# Tuning a nanobody against a Rhodobacterales ABM domain

The target is an ABM domain-containing protein from Rhodobacterales.

Target sequence: MAQMMNCIKFKPKAGSHDALYKAIAIYLRDYPLPETVRLSAHDIGDGEHALIGFWGDLEDLADVLSNRIDNRFSDVIKPFVTPYPSGDEFQSFSGPGIDYNAFLESDD

Starting nanobody, numbered sequentially like the target: QVQLQESGGGLVQPGGSLRLSCAASGDISRLEMVGWYRQSPGKQRELVATIFRSGYEYHVYSVKGRFTISRENAKNAWYLQMNSLKPEDTGVYYCHAYKSIFTHSWGQGTQVTVSS

In silico complex, binder last:
């Protein structure tokens, strides 16, 4: 299976940038991910930031989830973000990779 | 966070079938993945199958072709159809609800025993 992607979007409050990222850094220090995975944070415009990472495959992600009983990320960022209209502190999406080069050999 | 309850486990002979159900206390339509894990004695909990919000299904190699995961968002439920069961399928099966790597939930587990 190709790479698994996980992306988390959120809306930092004005003036909260340093405190937000300090809280995220502490959380990830205390609940580290495998060394083959690094999350990176990005300003994606319109007041949104994204935290994105790539897993080697779904079973690598599943191993992390099996060992982690932790639903505190929302609480960690809550003081520093403006919720979406849904009430969520972050929105997220995930999915397996698609090898688009495999379609060069397709006859359509 | 949703509360999860498994049902459908039991004792079955090799070659038999079981259908596991997971009932969630709330709306599952926005969960990125829902799935099933199992834990054999002396081992860590491991993935069996998962189904994405998109409908993409993943089954681990050892169950591919024998187990089928399905998801019914309208009923806040998902299922694992287990056919051609083998003794190595014995374990406690947990349903799992995943929103993100930092937000996910487990059921309490249901025992599946495959023995002659």
């Amino acid at each position: 299976m190709a790479q698994m992607m996980n992306c988390i979007k959120f809306k930092p409050k004005a003036g909260s940038h340093d405190a937000l990222y300090k809280a995220i850094a502490i959380y990830l220090r205390d609940y580290p991910l495998p060394e083959t995975v690094r999350l990176s944070a990005h300003d994606i415009g319109d007041g949104e930031h994204a935290l994105i990472g790539f897993w080697g495959d779904l079973e690598d992600l599943a191993d992390v989830l099996s060992n982690r009983i932790d639903n505190r990320f929302s609480d960690v960022i809550k003081p520093f973000v403006t919720p979406y209209p849904s009430g969520d502190e972050f929105q997220s999406f995930s999915g397996p990779g698609i090898d688009y080069n495999a379609f060069l050999e397709s006859d359509d | 966070q949703v509360q999860l309850q498994e049902s459908g486990g039991g004792l079955v002979q090799p070659g038999g079938s079981l259908r596991l159900s997971c009932a969630a206390s709330g709306d599952i339509s926005r969960l990125e993945m829902v799935g099933w894990y199992r834990q054999s004695p002396g081992k860590q909990r491991e993935l069996v199958a998962t189904i994405f919000r998109s409908g993409y299904e993943y089954h681990v190699y050892s169950v591919k072709g024998r187990f089928t995961i399905s998801r019914e968002n309208a009923k806040n439920a998902w299922y694992l159809q287990m056919n051609s069961l083998k003794p190595e399928d014995t374990g406690v099966y947990y349903c799992h609800a995943y929103k993100s790597i930092f937000t996910h939930s487990w059921g309490q587990g249901t025992q599946v025993t495959v023995s002659s």

All structures and binding effects here are computed predictions, and confirming them would take experiments.

## 1. V34→Q / Y56→L

With V34→Q / Y56→L, predicted binding is improved. Binder position 34, in CDR1, has no stable target contact either way. In CDR2, Y56 rests against target M1 and P96, whereas leucine only grazes P96. Nearby, binder E32 gains a backbone hydrogen bond from target S94, which may help, though neither substitution can be credited alone. Both carry forward in the current lead.

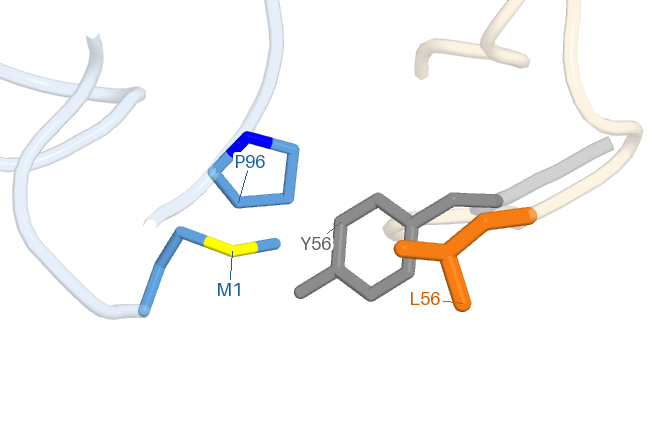
Y56→L beside target M1 and P96, with the old side chain in gray, the new one in orange and target residues in blue. Here and below, any dashes link polar atoms that lie close in one sampled model; the discussion ignores those that don't recur across predictions.

## 2. Y58→D / I101→L

Predicted affinity decreases for Y58→D / I101→L. The binder's CDR2 tyrosine covers target M1, L58 and E59 and hydrogen bonds to E59. Aspartate keeps only M1 and brings a negative charge near that glutamate, a plausible cost. In CDR3, leucine at 101 retains target W55 and trades L65 for L33.

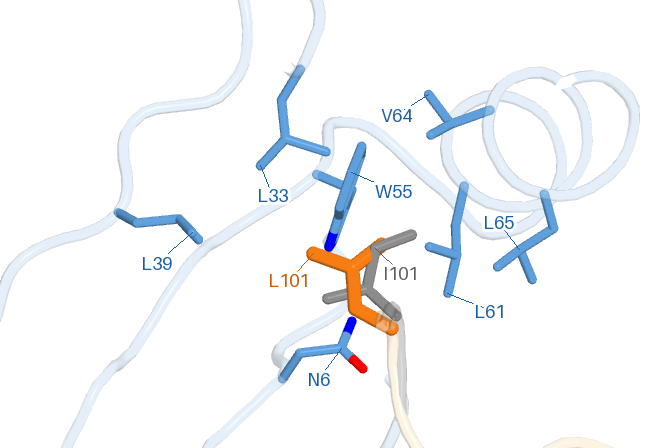
I101→L among target residues including L33, W55 and L65.

## 3. M33→A / F52→Y

M33→A / F52→Y ranks far lower than the current lead. Binder M33 in CDR1 and F52 in CDR2 both lie against target M4 and L58, with F52 also reaching P96. Alanine removes nonpolar bulk from this patch, and tyrosine adds a hydroxyl that may be hard to bury. The candidate cannot be placed reliably on the target, so either explanation is tentative.

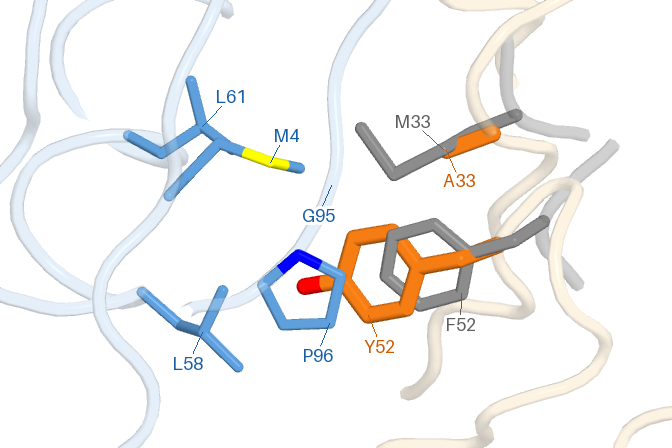
F52→Y and M33→A near target M4, L58 and P96.

## 4. E32→G / Y98→F

E32→G / Y98→F leaves predicted binding essentially unchanged. Glycine in CDR1 gives up most of E32's hold on the target strand from S92 to S94. In CDR3, phenylalanine loses Y98's hydrogen bond to target N6 but still lies against N6 and L65. A new bond from binder K99 to the target F90 backbone may compensate. The current lead stays.

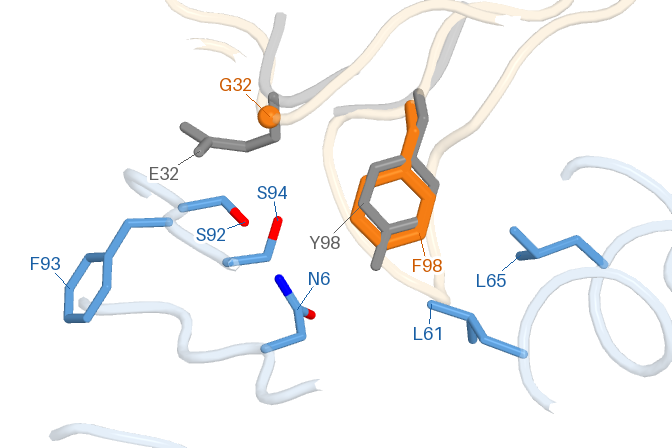
Y98→F and E32→G with target N6, L65 and S92 to S94.

## 5. R30→S / F102→I

The candidate carrying R30→S / F102→I ranks about level with the current lead. Binder R30 in CDR1 only brushes target S86, and serine makes no lasting contact. F102 in CDR3 occupies a hydrophobic pocket of target I8, Y27, L28, L51 and F73, while isoleucine meets I8 and F90 in a shifted pose. New hydrogen bonds, from binder Y98 to target S94 and binder S100 to target S92, may offset the lost packing. Neither substitution is kept.

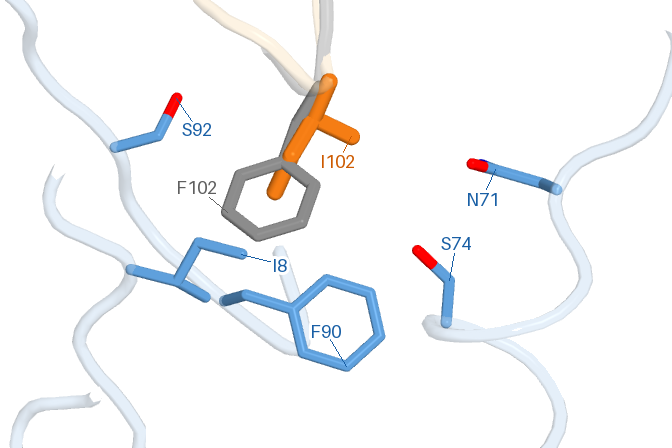
F102→I near target I8 and F90, with the old binder laid onto the new pose.

## 6. M33→I

On its own, M33→I is computed to be unfavorable. The binder's methionine reaches target M4 and L58, but isoleucine just skims M4. Both are hydrophobic, so shape is the likely issue: isoleucine branches right next to the backbone and may fit this spot poorly.

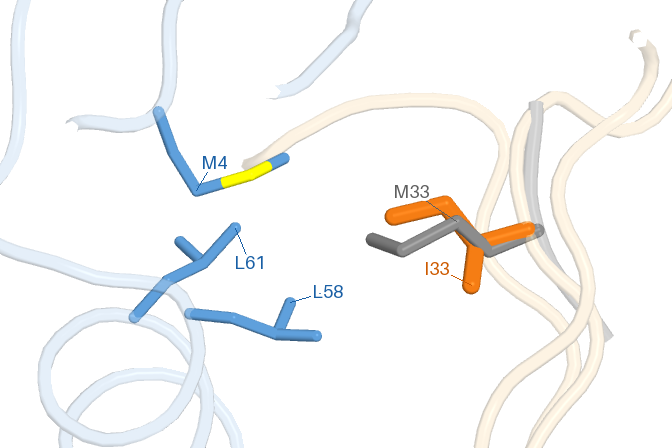
M33→I beside target M4, L58 and L61.

## 7. H96→L / Y98→A

Predicted affinity decreases sharply with H96→L / Y98→A. Both of these CDR3 residues normally lean on target L65. Leucine hardly reaches it, while alanine keeps that contact but loses the hydrogen bond to target N6. Binder M33 and L47 also let go of target L58. Since phenylalanine was tolerated at 98 in candidate 4, the ring may matter more than its hydroxyl, although H96→L could share the blame.

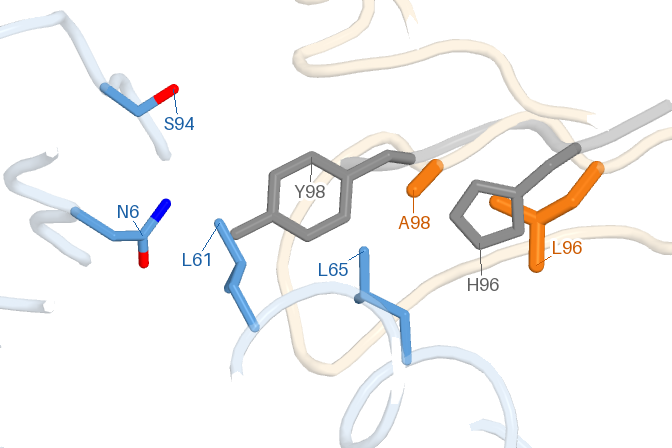
Y98→A and H96→L near target N6, L61 and L65.

## 8. R30→I / F102→H

R30→I / F102→H reduces predicted binding. Isoleucine at binder position 30 has no persistent target contact. Histidine at 102 retains target I8 and F73 but loses Y27, L28 and L51. A more polar ring probably suits this oily pocket less well, even with a new hydrogen bond from binder Y98 to target S94.

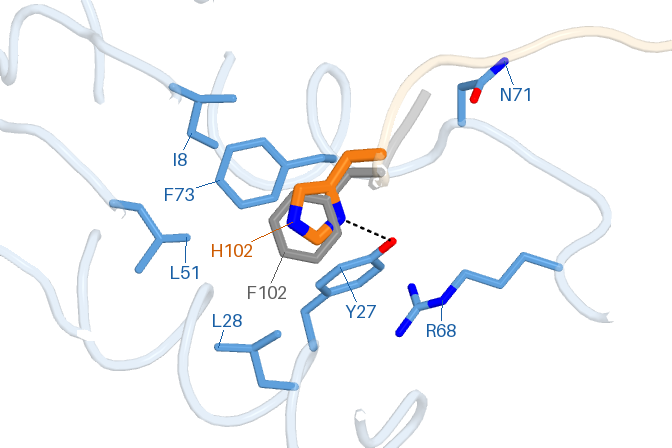
F102→H among target I8, Y27, L28, L51 and F73.

## 9. T103→Y

For T103→Y, predicted affinity holds steady. This CDR3 threonine makes only glancing contact with target D70, N71 and F90, and tyrosine is similarly loose against N71 and F90. The larger ring seems to find little extra surface to bury, and threonine stays.

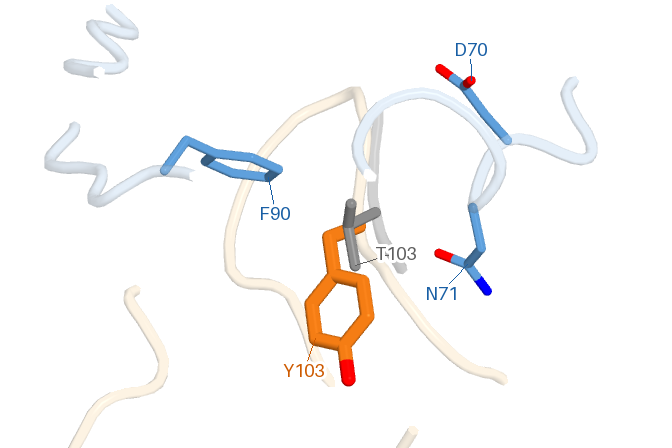
T103→Y beside target D70, N71 and F90.

## 10. K99→R

K99→R ranks about the same as the current lead. Arginine preserves this CDR3 position's backbone hydrogen bond to target S92, and adds a salt bridge with D88 and a hydrogen bond to the F90 backbone. The extra contacts bring no clear computed benefit, perhaps because water competes for the same polar groups. Lysine is retained.

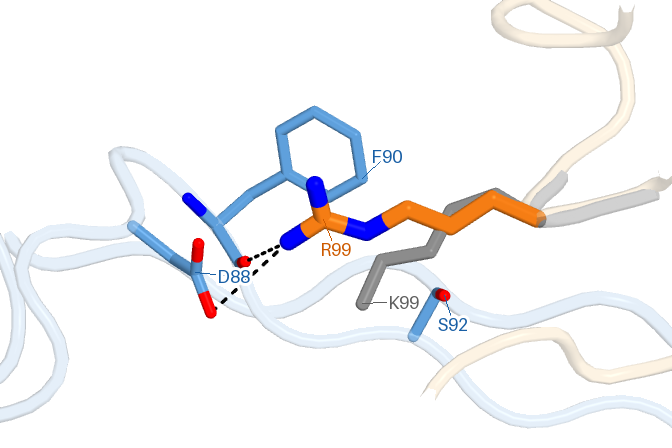
K99→R with target D88, F90 and S92.

## 11. Y58→L / I101→P

The pair Y58→L / I101→P is computed to be strongly unfavorable. Leucine at binder position 58 touches target L58 and A62 but loses M1 and the hydrogen bond to E59. Proline at 101 leaves target W55 and L65 for D88 and F90. The pose shifts, and binder E32 loses target F93 and S94. Proline's restricted backbone may reshape CDR3, compounding the loss of the tyrosine.

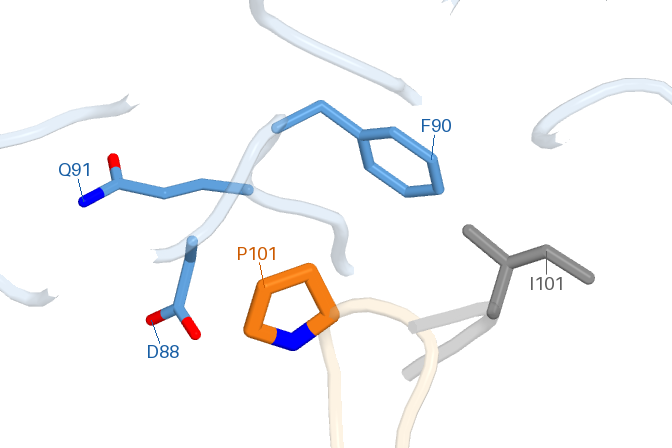
I101→P near target D88, F90 and Q91, with the old binder laid onto the new pose.

## 12. I101→L / H104→T

Predicted binding is effectively unchanged by I101→L / H104→T. Leucine keeps target W55 but drops L65. Further along CDR3, threonine preserves the backbone hydrogen bond to target N71 while losing histidine's contacts with L65 and the R68 backbone. The contacts don't explain why these losses cost so little. Neither substitution is adopted, but the tolerance of leucine here points to Y58→D as the likelier problem in candidate 2.

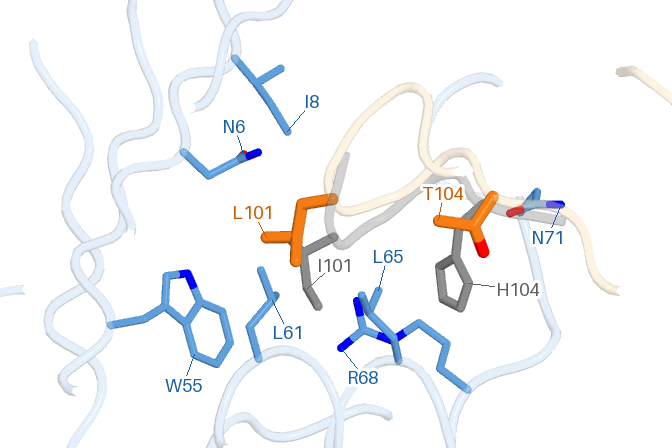
I101→L and H104→T near target W55, L65, R68 and N71.

## 13. S100→G

Predicted affinity increases with S100→G. The CDR3 serine sits against target I8, while glycine only grazes N6 and I8. The gains appear around it: the backbone of binder I101 now hydrogen bonds to target N6, binder T103 settles against target F90, and framework W106 reaches target I69. Glycine's small size and backbone freedom probably let the loop seat better. This candidate becomes the current lead.

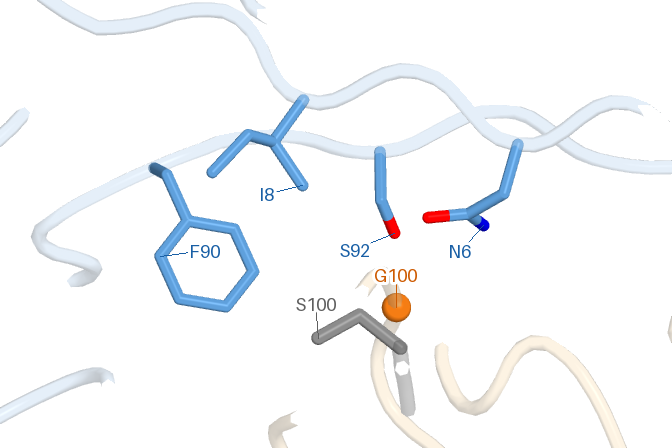
S100→G beside target N6, I8, F90 and S92.

## 14. G100→S / F102→Y

G100→S / F102→Y ranks lower. With serine back, the neighboring contacts gained in candidate 13 disappear. Tyrosine at binder position 102 keeps target Y27 and F73 and picks up I8 and L51, but loses L28, L33, W55 and R68. Its hydroxyl may be unwelcome in the pocket, though removing glycine could account for the decline by itself.

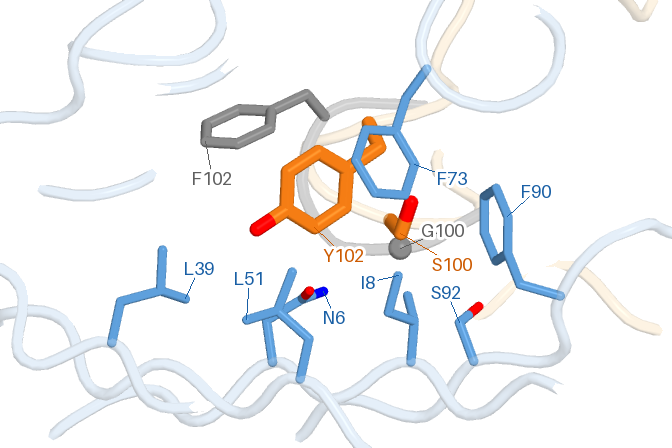
F102→Y and G100→S near target N6, I8, L51 and F73.

## 15. G100→S / T103→R

Combining G100→S / T103→R lowers predicted affinity. Serine hydrogen bonds to target S92. Arginine keeps threonine's contact with target F90 and adds a salt bridge to D88, plus hydrogen bonds to S74 and the F90 backbone. These polar additions apparently fail to make up for losing glycine, so the current lead stands.

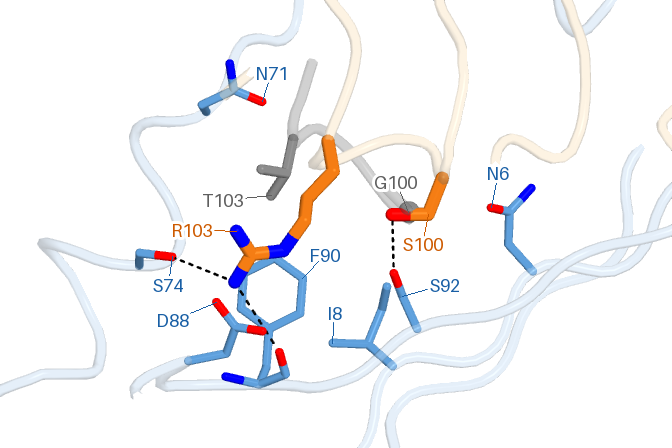
T103→R and G100→S with target S74, D88, F90 and S92.

## 16. M33→L / F102→L

M33→L / F102→L is computed to be favorable. At binder position 33, methionine's contact with target L58 gives way to a light touch on L58 and L61. Leucine at 102 holds target Y27, L33, W55, R68 and F73, losing only L28, and binder K99 gains target F90. A smaller nonpolar side chain may fit the pocket more comfortably, but the contacts don't clearly explain the gain or show which substitution supplies it. Both join the current lead.

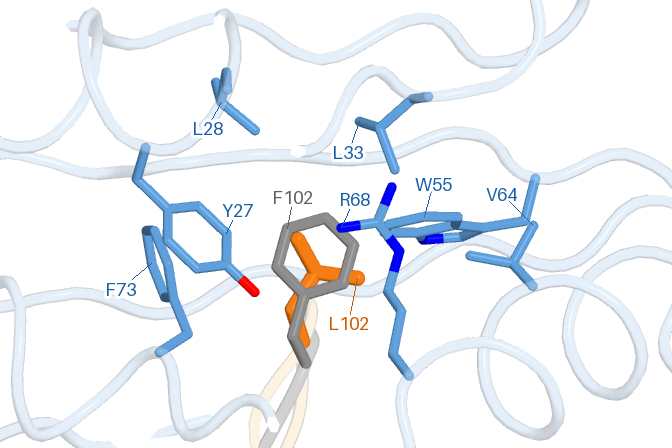
F102→L among target Y27, L28, L33, W55, R68 and F73.

## 17. E32→R / L102→R

With E32→R / L102→R, predicted binding is reduced. The binder adopts a different pose, in which R32 forms a salt bridge with target D63 and touches S66, replacing glutamate's hydrogen bonds to S92 and S94. R102 has no stable target contact. Burying a charge in the hydrophobic pocket would be costly, and the charge reversal at 32 may also encourage the move.

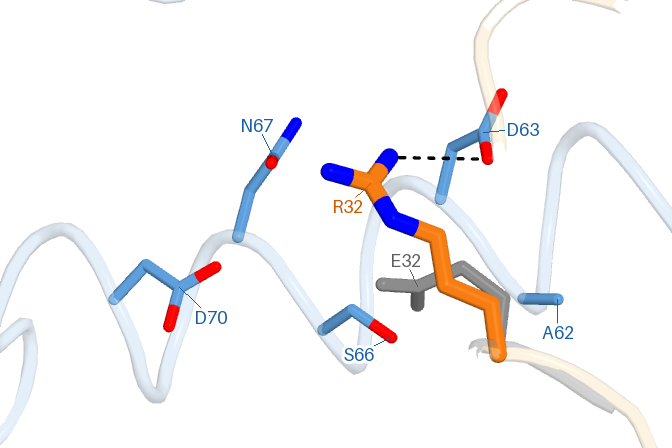
E32→R near target D63 and S66, with the old binder laid onto the new pose.

## 18. I101→V

I101→V ranks far lower than the current lead. Binder I101 now nestles among target N6, I8, L39, L51, I52 and F73. Valine keeps the backbone hydrogen bond to N6 and still touches I8 and F73, but loses L39, L51 and I52. Binder Y98 also loses its bond to target N6, and binder L102 loses target F73. Being one carbon shorter probably leaves the pocket underfilled and loosens the loop.

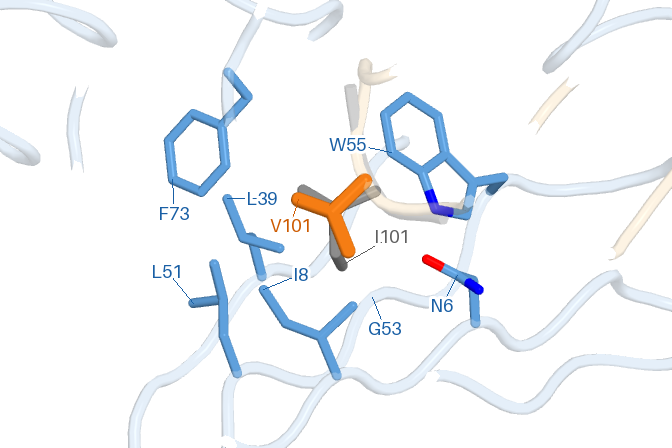
I101→V among target N6, I8, L39, L51 and F73.

## What this target wants from a binder

The best design is candidate 16, which carries M33→L / V34→Q / Y56→L / S100→G / F102→L. It ranks far higher than the starting nanobody, and its interface is predicted with confidence.

Final sequence: QVQLQESGGGLVQPGGSLRLSCAASGDISRLELQGWYRQSPGKQRELVATIFRSGLEYHVYSVKGRFTISRENAKNAWYLQMNSLKPEDTGVYYCHAYKGILTHSWGQGTQVTVSS

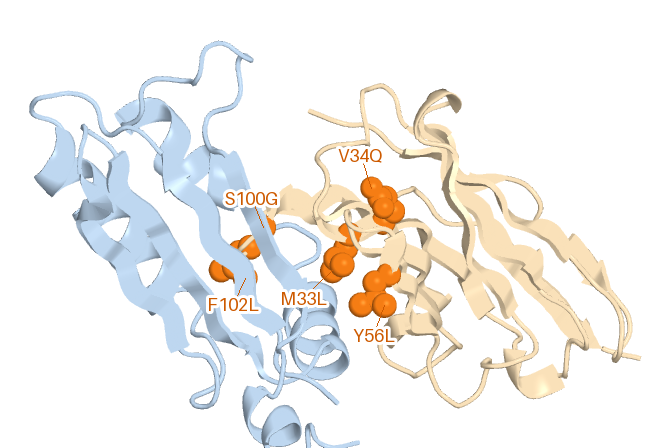
The final complex, with the target in pale blue, the binder in pale orange and side chains that differ from the start as orange spheres.

The predictions favor a CDR3 with glycine at 100 followed by well-fitted hydrophobic side chains. Isoleucine at 101 reaches target I8, L39, L51 and I52, while leucine at 102 lies against target Y27, L33, W55 and F73. An aromatic ring at binder position 98, beside target N6 and L65, also appears useful.

The models also favor keeping CDR2's F52 and Y58 over target L58, with F52 extending to target M4 and P96, and Y58 hydrogen bonding to target E59. Methionine or leucine suits binder position 33. Binder E32 hydrogen bonds to target S92 and S94, though it seems less essential.

The substitutions to avoid on this evidence are valine at binder position 101, isoleucine at 33 and a return to serine at 100. Proline at 101, polar or charged residues at 102, alanine at 33 or 98 and replacements for Y58 also look unfavorable, although they were tested only in pairs. Extra salt bridges to target D88 show no clear predicted benefit.